Target, a bacterial transferase hexapeptide family protein from Bacteroidales (possibly a single domain of it): MGTVYEQRVRKRGCIHFLVGLFVRIPPFLKFSYSRLIARAKGATIDRSATFPIAVAKKFNRCVTIDSNVSIGHDVDFTSMLCPMHIGHHAIIGNNVSFILSTHDIDSSEWTHIQPGKGLEIEPYVWICPNSIILPNVQRIGYGAVIGAGSVVTKDIPPMTVVGGNPAKRIRDRKTVHSDICVESLLAGDLLTYIKTYMTK

Starting nanobody: QVQLAETGGGLVQPGGARTLSCAASESGINIIAMGWYRQAPGKPRELVAEINKYGTKYYGDSLKGRFTISRDNAANTVNLQMNNLAPEDTALYYCNAIIREKGEAERYWGQGTQVTVSS

Co-folded model of the target and the binder:
């Protein structure tokens, strides 16, 4: 009785559990340090969020990251002066670029522009690697999937799969399985792993 | 089983207006978004409009600002106001809801209501 993750962990024998424990210690320490850095930068970070140290150094007080969020390597945030919220269980792939402001190319001084009021990434969104999110995007809807290498130019409806440049609807997503343990994808789940094994 | 009850279809003259309404059959369900899709004969089903639980509205590309989606009081009913209807808007209009139950979110569909625009 439990999630797929919980069932898998609880079925382990003692040796398998200990191997899993040892494997999880280095990533737990690295992600714990990443979260400390992000909080020192002023961001609001759930303890189950996982992201690289180099990404954490780019955060500021505009950033809120909910539970079970995973952010990959080389994710970039241009001019992160606007509110940014990443909803629970969102997965942001490697080399995703968030371009959160732009310039008025017709102005004499190349005037800096922030056209939106921030970016809301709703829960269970998956942004595949090498995607670019443009400044006019204010919301990526619940359970949306952005295909690899896409350029997103406008808000994305819930449970919609998009792709291309500019990104267009490919199809509707049929199902979101909401009990996925995202923090386990990069073995960042040490505490959850221990708690799950010990409570059954 | 959640069921979606559509009303408001029928025959409309070009330039006319019509409101579609859709109600979910059960209270207390976790509706993430509700909206309307349509399918004309020989064409794929396309998004018309969708509104999430926070009030964010999404419209299909081909509507030219003629349609407005809203949610009524109690949150389980969605309305589609269609103005300046044209023959190309003739289609079977399906209510759709994204509902989260027991760890899964899935799309549910109504049976459809026909809107026919003819002179």
């Amino acid at each position: 009785m439990g999630t797929v993750y919980e069932q898998r962990v609880r079925k382990r024998g003692c040796i398998h559990f200990l191997v899993g424990l040892f494997v999880r210690i280095p990533p737990f320490l690295k992600f714990s340090y990443s979260r400390l850095i992000a909080r020192a930068k002023g961001a609001t970070i759930d303890r189950s969020a996982t992201f690289p140290i180099a990404v954490a150094k780019k955060f500021n007080r505009c950033v809120t990251i909910d539970s079970n969020v995973s952010i990959g390597h080389d994710v970039d945030f241009t001019s992160m002066l606007c509110p940014m919220h990443i909803g629970h269980h969102a997965i942001i792939g490697n080399n995703v670029s968030f371009i959160l402001s732009t310039h008025d190319i017709d102005s004499s001084e190349w005037t800096h522009i922030q056209p939106g009021k921030g970016l809301e990434i709703e829960p269970y969104v998956w942004i595949c690697p090498n995607s670019i999110i443009l400044p006019n995007v204010q919301r990526i809807g619940y359970g949306a999937v952005i295909g690899a290498g896409s350029v997103v130019t406008k808000d994305i409806p819930p449970m919609t799969v998009v792709g291309g440049n500019p990104a267009k609807r490919i199809r509707d997503r049929k199902t979101v399985h909401s009990d996925i343990c995202v923090e386990s994808l990069l073995a960042g789940d040490l505490l959850t792993y221990i708690k799950t094994y010990m409570t059954k | 089983q959640v069921q979606l009850a559509e009303t408001g279809g029928g025959l409309v003259q070009p330039g006319g207006a019509r409101t579609l309404s859709c109600a979910a059959s059960e209270s207390g369900i976790n509706i993430i978004a509700m909206g309307w899709y349509r399918q004309a004969p020989g064409k794929p089903r396309e998004l018309v409009a969708e509104i999430n639980k926070y009030g964010t509205k999404y419209y299909g590309d081909s509507l030219k600002g003629r349609f407005t989606i809203s949610r009524d009081n109690a949150a389980n009913t969605v309305n589609l106001q269609m103005n300046n209807l044209a023959p190309e808007d003739t289609a079977l209009y399906y209510c759709n809801a994204i509902i989260r139950e027991k760890g899964e979110a899935e799309r549910y569909w109504g049976q459809g209501t026909q809107v026919t625009v003819s002179s």

Numbering runs sequentially along each chain, with no antibody scheme applied. The site consists mostly of target loops: Glu122 to Tyr124, Arg139 to Tyr142, Lys154 to Met159 and Lys174 to Ser178, with Thr160 and Asp172 on strands. The nanobody's CDR2 faces Glu122, Arg139 and the nonpolar run of Ile156, Pro157 and Pro158, while its CDR3 lies along Thr175 to Ser178.

All structures and binding effects here are computed estimates that only experiments could confirm. Each mutant is built from and compared with the reference, the best design so far.

## Mutant 1: position 54

The change is tyrosine 54 to isoleucine in CDR2, where the tyrosine only grazes the target's Glu122 and Arg139. Introduce it and the prediction is a decline in binding. Ile54 just brushes Arg139, and framework Leu47 gains contact with target Pro157. These small shifts do not explain the loss, and the starting design remains the reference.

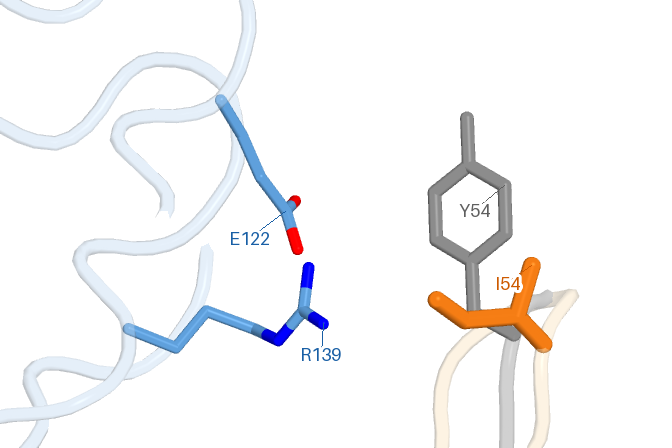
Tyrosine 54 to isoleucine beside Glu122 and Arg139, with the old side chain gray, the new one orange and target residues blue. In every panel, a dashed line is a polar contact in that particular model; a bond that most other predictions lack is treated as absent in the text.

## Mutant 2: positions 32, 52 and 54

The changes are isoleucine 32 to valine, asparagine 52 to histidine and tyrosine 54 to isoleucine. Ile32 in CDR1 rests against target Tyr142, Asn52 in CDR2 hydrogen-bonds to Glu122, and Tyr54 skims Glu122 and Arg139. In short, predicted binding is much worse. No reliable binding geometry emerges. Ile54 alone was less damaging, so the shorter valine or the bulkier histidine probably adds to the cost.

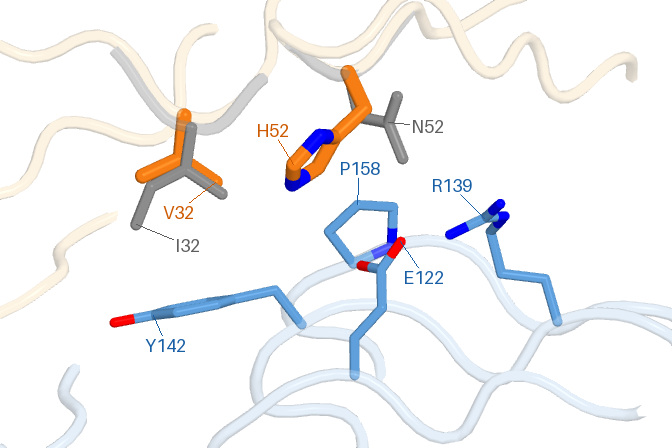
Asparagine 52 to histidine and isoleucine 32 to valine, with target Glu122, Arg139, Tyr142 and Pro158.

## Mutant 3: positions 52 and 58

Here the changes are asparagine 52 to aspartate and tyrosine 58 to proline. Asn52 bonds to target Glu122, and Tyr58 covers Ile156, Pro157 and Pro158. The pair renders the modelled binder far less sticky, and its placement becomes uncertain. Aspartate would set a negative charge beside Glu122, while proline removes the aromatic ring and constrains the backbone. Either could be responsible.

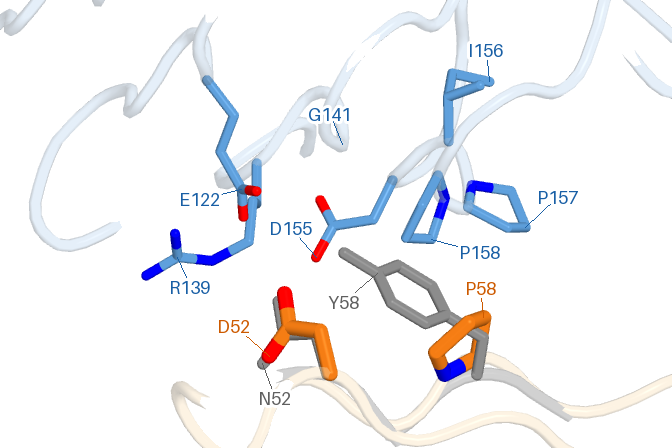
Tyrosine 58 to proline and asparagine 52 to aspartate, laid onto the reference pose near target Glu122, Arg139 and Ile156 to Pro158.

## Mutant 4: position 104

The change is glutamate 104 to isoleucine in CDR3. The glutamate lies against target His177 and hydrogen-bonds to it. Against the reference, this mutant wins on predicted affinity. Ile104 keeps the contact without the hydrogen bond. Elsewhere, binder Leu47 meets Pro157, Glu50 meets Pro158, and Glu106 forms a hydrogen bond to Thr175. A nonpolar side chain may sit on the histidine ring without the cost of stripping water from a charge. Ile104 is carried forward.

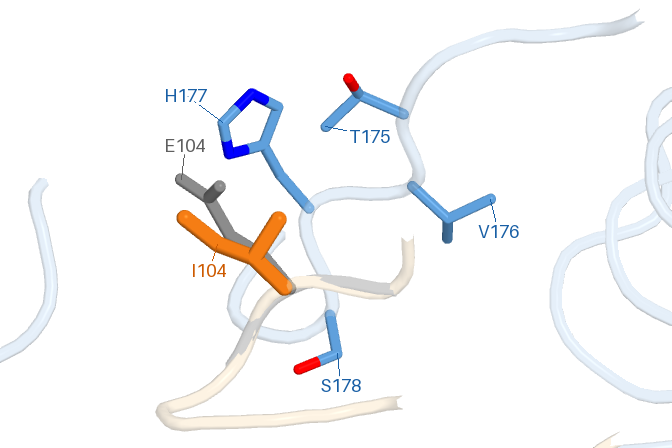
Glutamate 104 to isoleucine, with target Thr175, Val176, His177 and Ser178.

## Mutant 5: positions 104 and 107

The changes are isoleucine 104 to asparagine and arginine 107 to isoleucine, both in CDR3. Ile104 touches target His177, while Arg107 forms a salt bridge with Asp172 and hydrogen-bonds to the backbone of Pro158 and Met159. Predicted engagement with the target fades sharply, leaving no trustworthy pose. Isoleucine cannot supply arginine's polar bonds, a plausible cause, though Asn104 may contribute.

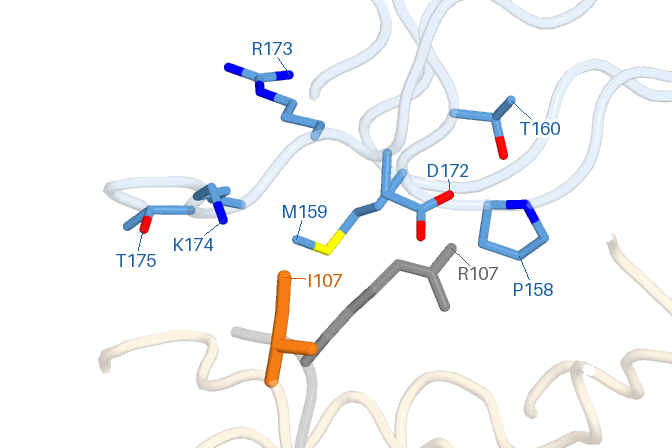
Arginine 107 to isoleucine, laid onto the reference pose near target Pro158, Met159 and Asp172.

## Mutant 6: position 106

The change is glutamate 106 to aspartate in CDR3. Glu106 both leans on target Thr175 and hydrogen-bonds to it. Make this change and computed binding declines. Asp106 keeps the hydrogen bond but loses the close packing, although binder Arg107 gains contacts with Met159 and the Arg173 backbone. The charge is the same, so the missing methylene probably matters: this position seems to need reach.

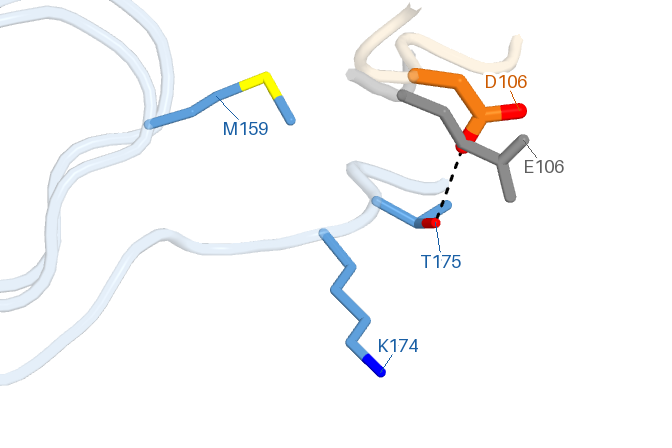
Glutamate 106 to aspartate, with target Met159, Lys174 and Thr175.

## Mutant 7: positions 56 and 58

The changes are threonine 56 to glycine and tyrosine 58 to tryptophan in CDR2. Thr56 touches and hydrogen-bonds to target Arg139, and Tyr58 spans Asp155 to Pro158. Summed up briefly, the prediction is far better.

Trp58 keeps the tyrosine's contacts, extends to Arg139 and Gly141, and hydrogen-bonds to the Ile156 backbone. Gly56 hardly meets the target, but binder Tyr54 now settles against Glu122 and Pro123 and makes a backbone hydrogen bond with Arg139. Binder Arg107 loses Asp172, salt bridge included. The larger ring probably fills this surface better, with glycine perhaps making room, but neither change is tested alone. Both are carried forward.

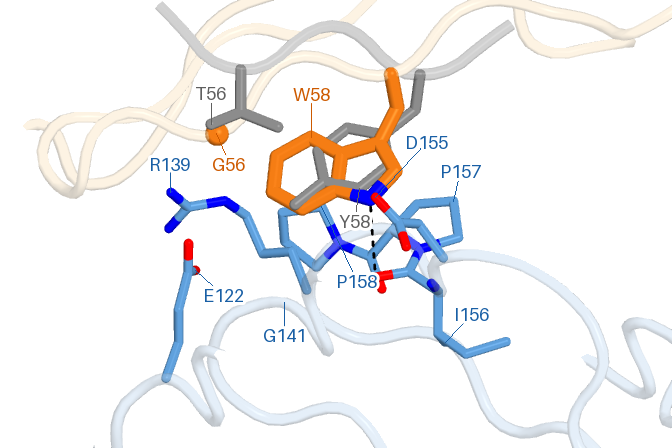
Tyrosine 58 to tryptophan and threonine 56 to glycine, with target Glu122, Arg139, Gly141 and Asp155 to Pro158.

## Mutant 8: position 28

The change is glycine 28 to asparagine, at a CDR1 position with no lasting target contact. It leaves the modelled binder about as sticky as before. Asn28 also stays clear of the target, which likely explains the indifference. The reference keeps its glycine.

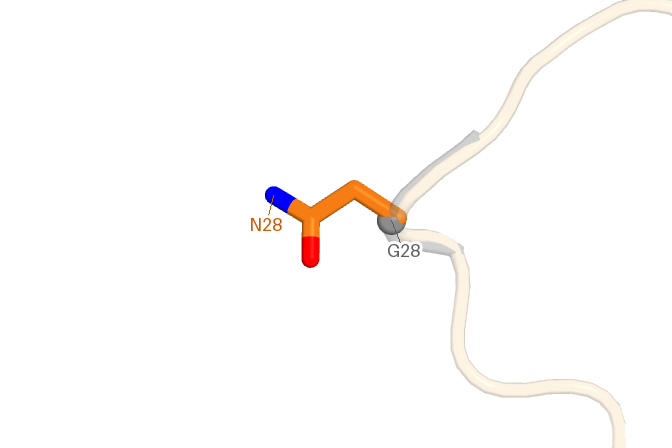
Glycine 28 to asparagine, with no target residue near enough to draw.

## Mutant 9: positions 52, 98 and 106

The changes are asparagine 52 to glutamine, isoleucine 98 to leucine and glutamate 106 to leucine. Asn52 bonds to target Glu122, Ile98 in CDR3 sits on Pro158 and Met159, and Glu106 engages Thr175. Against the reference, the mutant loses heavily on predicted affinity. It has no dependable pose to inspect. Gln52 and Leu98 preserve chemistry but alter shape, and Leu106 gives up a hydrogen bond. Their effects cannot be separated.

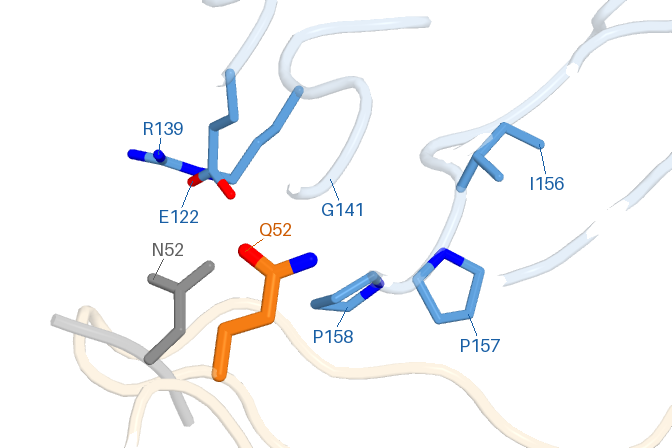
Asparagine 52 to glutamine, with nearby target residues including Glu122, Arg139 and Pro158.

## Mutant 10: positions 52 and 55

The changes are asparagine 52 to leucine and glycine 55 to asparagine in CDR2. Asn52 bonds to target Glu122, and Gly55 lies at the fringe of Arg139. Engagement is expected to drop steeply, and the model cannot place the binder with confidence. Leucine may press a greasy group against the Glu122 carboxylate, or the loop may need glycine's flexibility at 55.

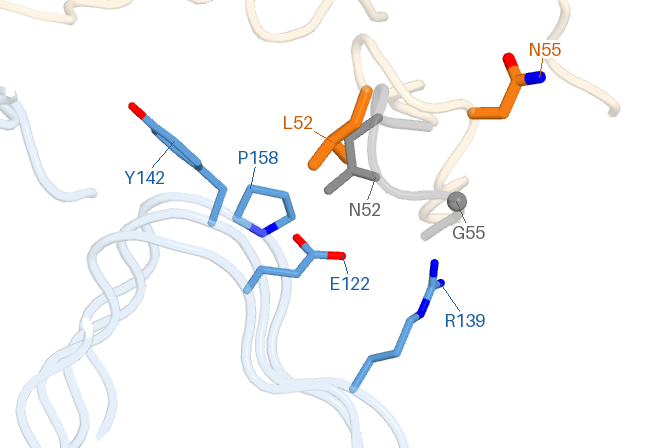
Asparagine 52 to leucine and glycine 55 to asparagine, with target Glu122, Arg139, Tyr142 and Pro158.

## Mutant 11: positions 54 and 104

The changes are tyrosine 54 to lysine and isoleucine 104 back to glutamate. Tyr54 now contacts target Glu122, Pro123 and Tyr142, with a backbone bond to Arg139, and Ile104 touches His177. Introduce both and there is no real shift in predicted binding.

Lys54 drifts free of the target, while Glu104 regains its hydrogen bond to His177 and also touches Thr175. The contacts do not readily explain the tie. The changes may offset each other, or both positions may matter less with Trp58 present. The reference stays.

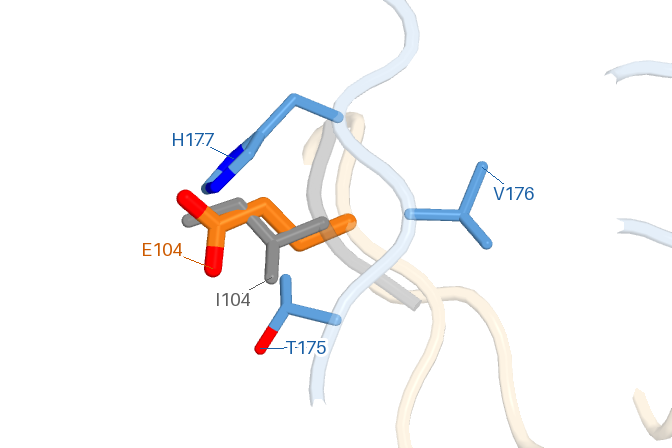
Isoleucine 104 to glutamate, with target Thr175, Val176 and His177.

## Mutant 12: positions 30, 57 and 106

The changes are asparagine 30 to aspartate in CDR1, lysine 57 to isoleucine in CDR2 and glutamate 106 to arginine. Only Glu106 has a steady target partner, Thr175. In a word, the computed result is better.

Arg106 lies along Thr175 without the hydrogen bond, and Asp30 and Ile57 remain off the interface. Together with the Asp106 result, this suggests that length matters more at 106 than hydrogen bonding. The other changes could act indirectly, so arginine cannot take sole credit. All three are carried forward.

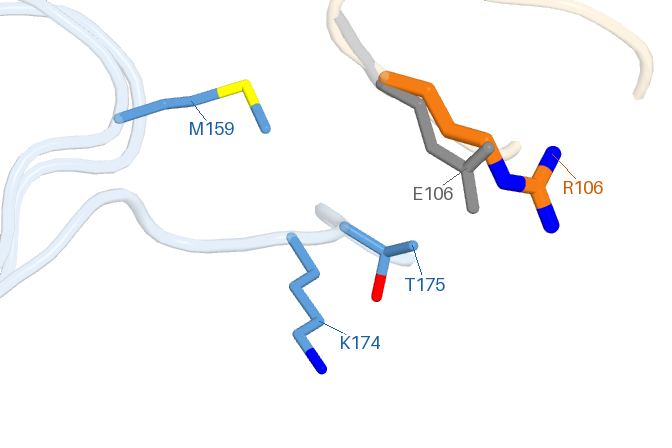
Glutamate 106 to arginine, with target Met159, Lys174 and Thr175.

## Mutant 13: positions 32, 56 and 106

The changes are isoleucine 32 to serine, glycine 56 to serine and arginine 106 to leucine. Ile32 contacts target Tyr142, Gly56 skirts Glu122 and Arg139, and Arg106 rests on Thr175. The set makes the binder far less sticky in the prediction, with no convincing pose. Ser32 offers Tyr142 little surface, Ser56 may crowd Trp58, and Leu106 is shorter than arginine. Any of these could contribute.

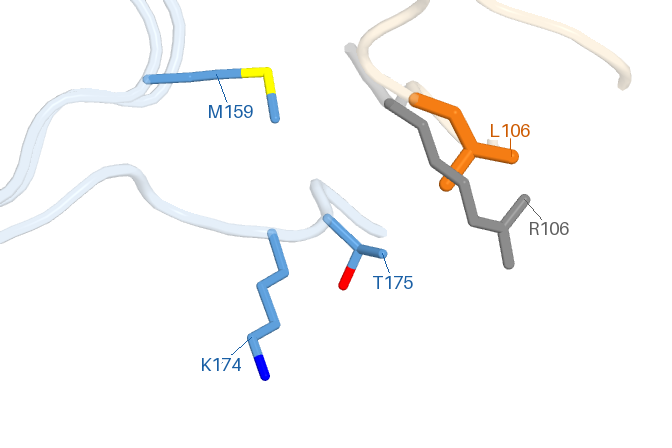
Arginine 106 to leucine, laid onto the reference pose near target Met159, Lys174 and Thr175.

## Mutant 14: positions 98 and 100

The changes are isoleucine 98 to aspartate and arginine 100 to leucine in CDR3. Ile98 covers target Pro158 and Met159, while Arg100 only brushes Tyr124, Tyr142 and Ser178. Compared with the reference, the mutant loses by a wide margin on predicted affinity.

Asp98 keeps Met159 but lets go of Pro158, which binder Ala33 now touches, and Leu100 merely grazes Tyr142. A charge against this nonpolar patch is the likelier cause, though it is not isolated.

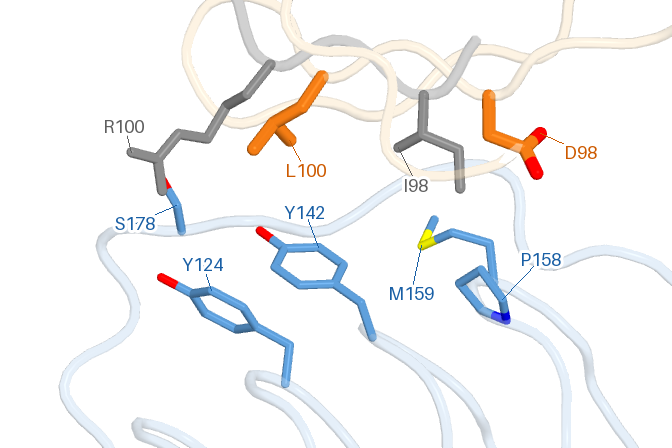
Isoleucine 98 to aspartate and arginine 100 to leucine, with target Tyr124, Tyr142, Pro158, Met159 and Ser178.

## Mutant 15: positions 50, 56 and 105

The changes are glutamate 50 to aspartate, glycine 56 to proline and alanine 105 to valine. Glu50 in CDR2 touches target Pro158, and Gly56 lies near Glu122 and Arg139. Ala105 in CDR3 meets Tyr142 and pairs backbones with Val176. Modelled engagement fades markedly.

Asp50 trades Pro158 for a hydrogen bond to Tyr142, and Pro56 makes a backbone bond with Arg139. Val105 keeps the backbone pairing but leans on Val176 instead of Tyr142, which binder Ile98 picks up. Meanwhile, the binder loses its Trp58 bond to Ile156, its Tyr54 bond to Arg139 and its Leu47 contact with Pro157. CDR2 appears to shift, and the new contacts evidently do not compensate.

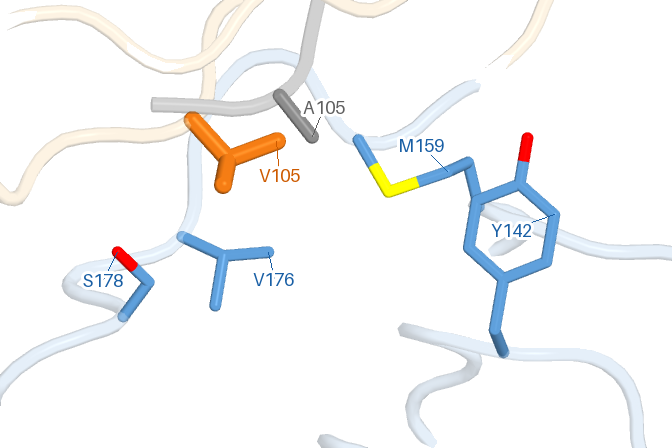
Alanine 105 to valine, with target Tyr142, Met159, Val176 and Ser178.

## Mutant 16: positions 32, 52 and 104

The changes are isoleucine 32 to lysine, asparagine 52 to glycine and isoleucine 104 to valine. Ile32 contacts target Tyr142, Asn52 bonds to Glu122, and Ile104 lies against Thr175 and His177. Put these in and predicted binding stays about the same.

Lys32 still reaches Tyr142, presumably through its hydrocarbon stem, and Val104 keeps the isoleucine's partners. Gly52 loses Glu122, while binder Ile98 gains Tyr142 and Arg107 touches Asp172 again. The Glu122 bond therefore looks dispensable here, so earlier losses involving position 52 may reflect bulk, charge or the accompanying changes. The reference stays.

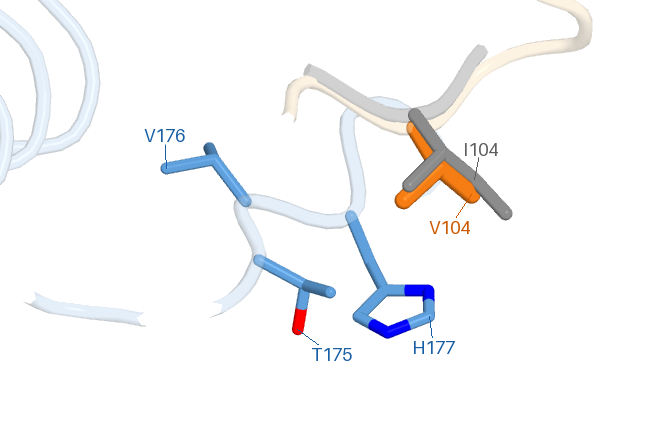
Isoleucine 104 to valine, with target Thr175, Val176 and His177.

## The resulting design

The best design is mutant 12, which carries Asp30, Gly56, Ile57, Trp58, Ile104 and Arg106. It is predicted to bind far better than the start, with a confidently modelled interface.

Final sequence: QVQLAETGGGLVQPGGARTLSCAASESGIDIIAMGWYRQAPGKPRELVAEINKYGGIWYGDSLKGRFTISRDNAANTVNLQMNNLAPEDTALYYCNAIIREKGIARRYWGQGTQVTVSS

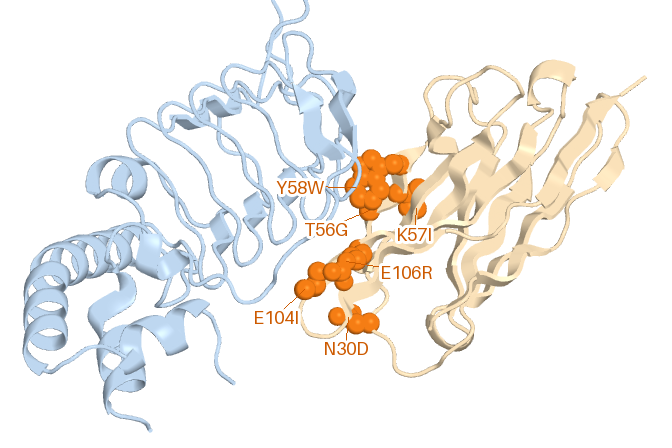
The whole final complex, with the target pale blue, the binder pale orange and side chains that differ from the start as orange spheres.

## What this target wants

The predictions favor a large aromatic residue at binder position 58, covering the target's Arg139, Gly141 and Asp155 to Pro158 and bonding to the Ile156 backbone. Tryptophan there, paired with glycine at 56, gives the largest gain. Binder Leu47, Glu50 and Ile98 complete the cover over Pro157 to Met159, and Asp61 pairs with target Lys154.

In CDR3, the favored designs bond the backbones of Gly103 and Ala105 to target Ser178 and Val176, and Arg107 to the Pro158 backbone. The salt bridge to Asp172 appears optional. Position 106 seems to need a long side chain along Thr175. Position 104 suits isoleucine against His177, though valine and glutamate both appear in mutants that tie. Position 32 seems to need enough length to reach Tyr142, and 52 accepts asparagine or glycine. Tyrosine at 54 beats isoleucine, but lysine is tolerated in one combination.

The predictions argue against aspartate at 106. With less certainty, since these changes come in groups, they also disfavor bulk or negative charge at 52, short side chains at 32, proline at 56 or 58, aspartate at 98, leucine at 106 and isoleucine at 107.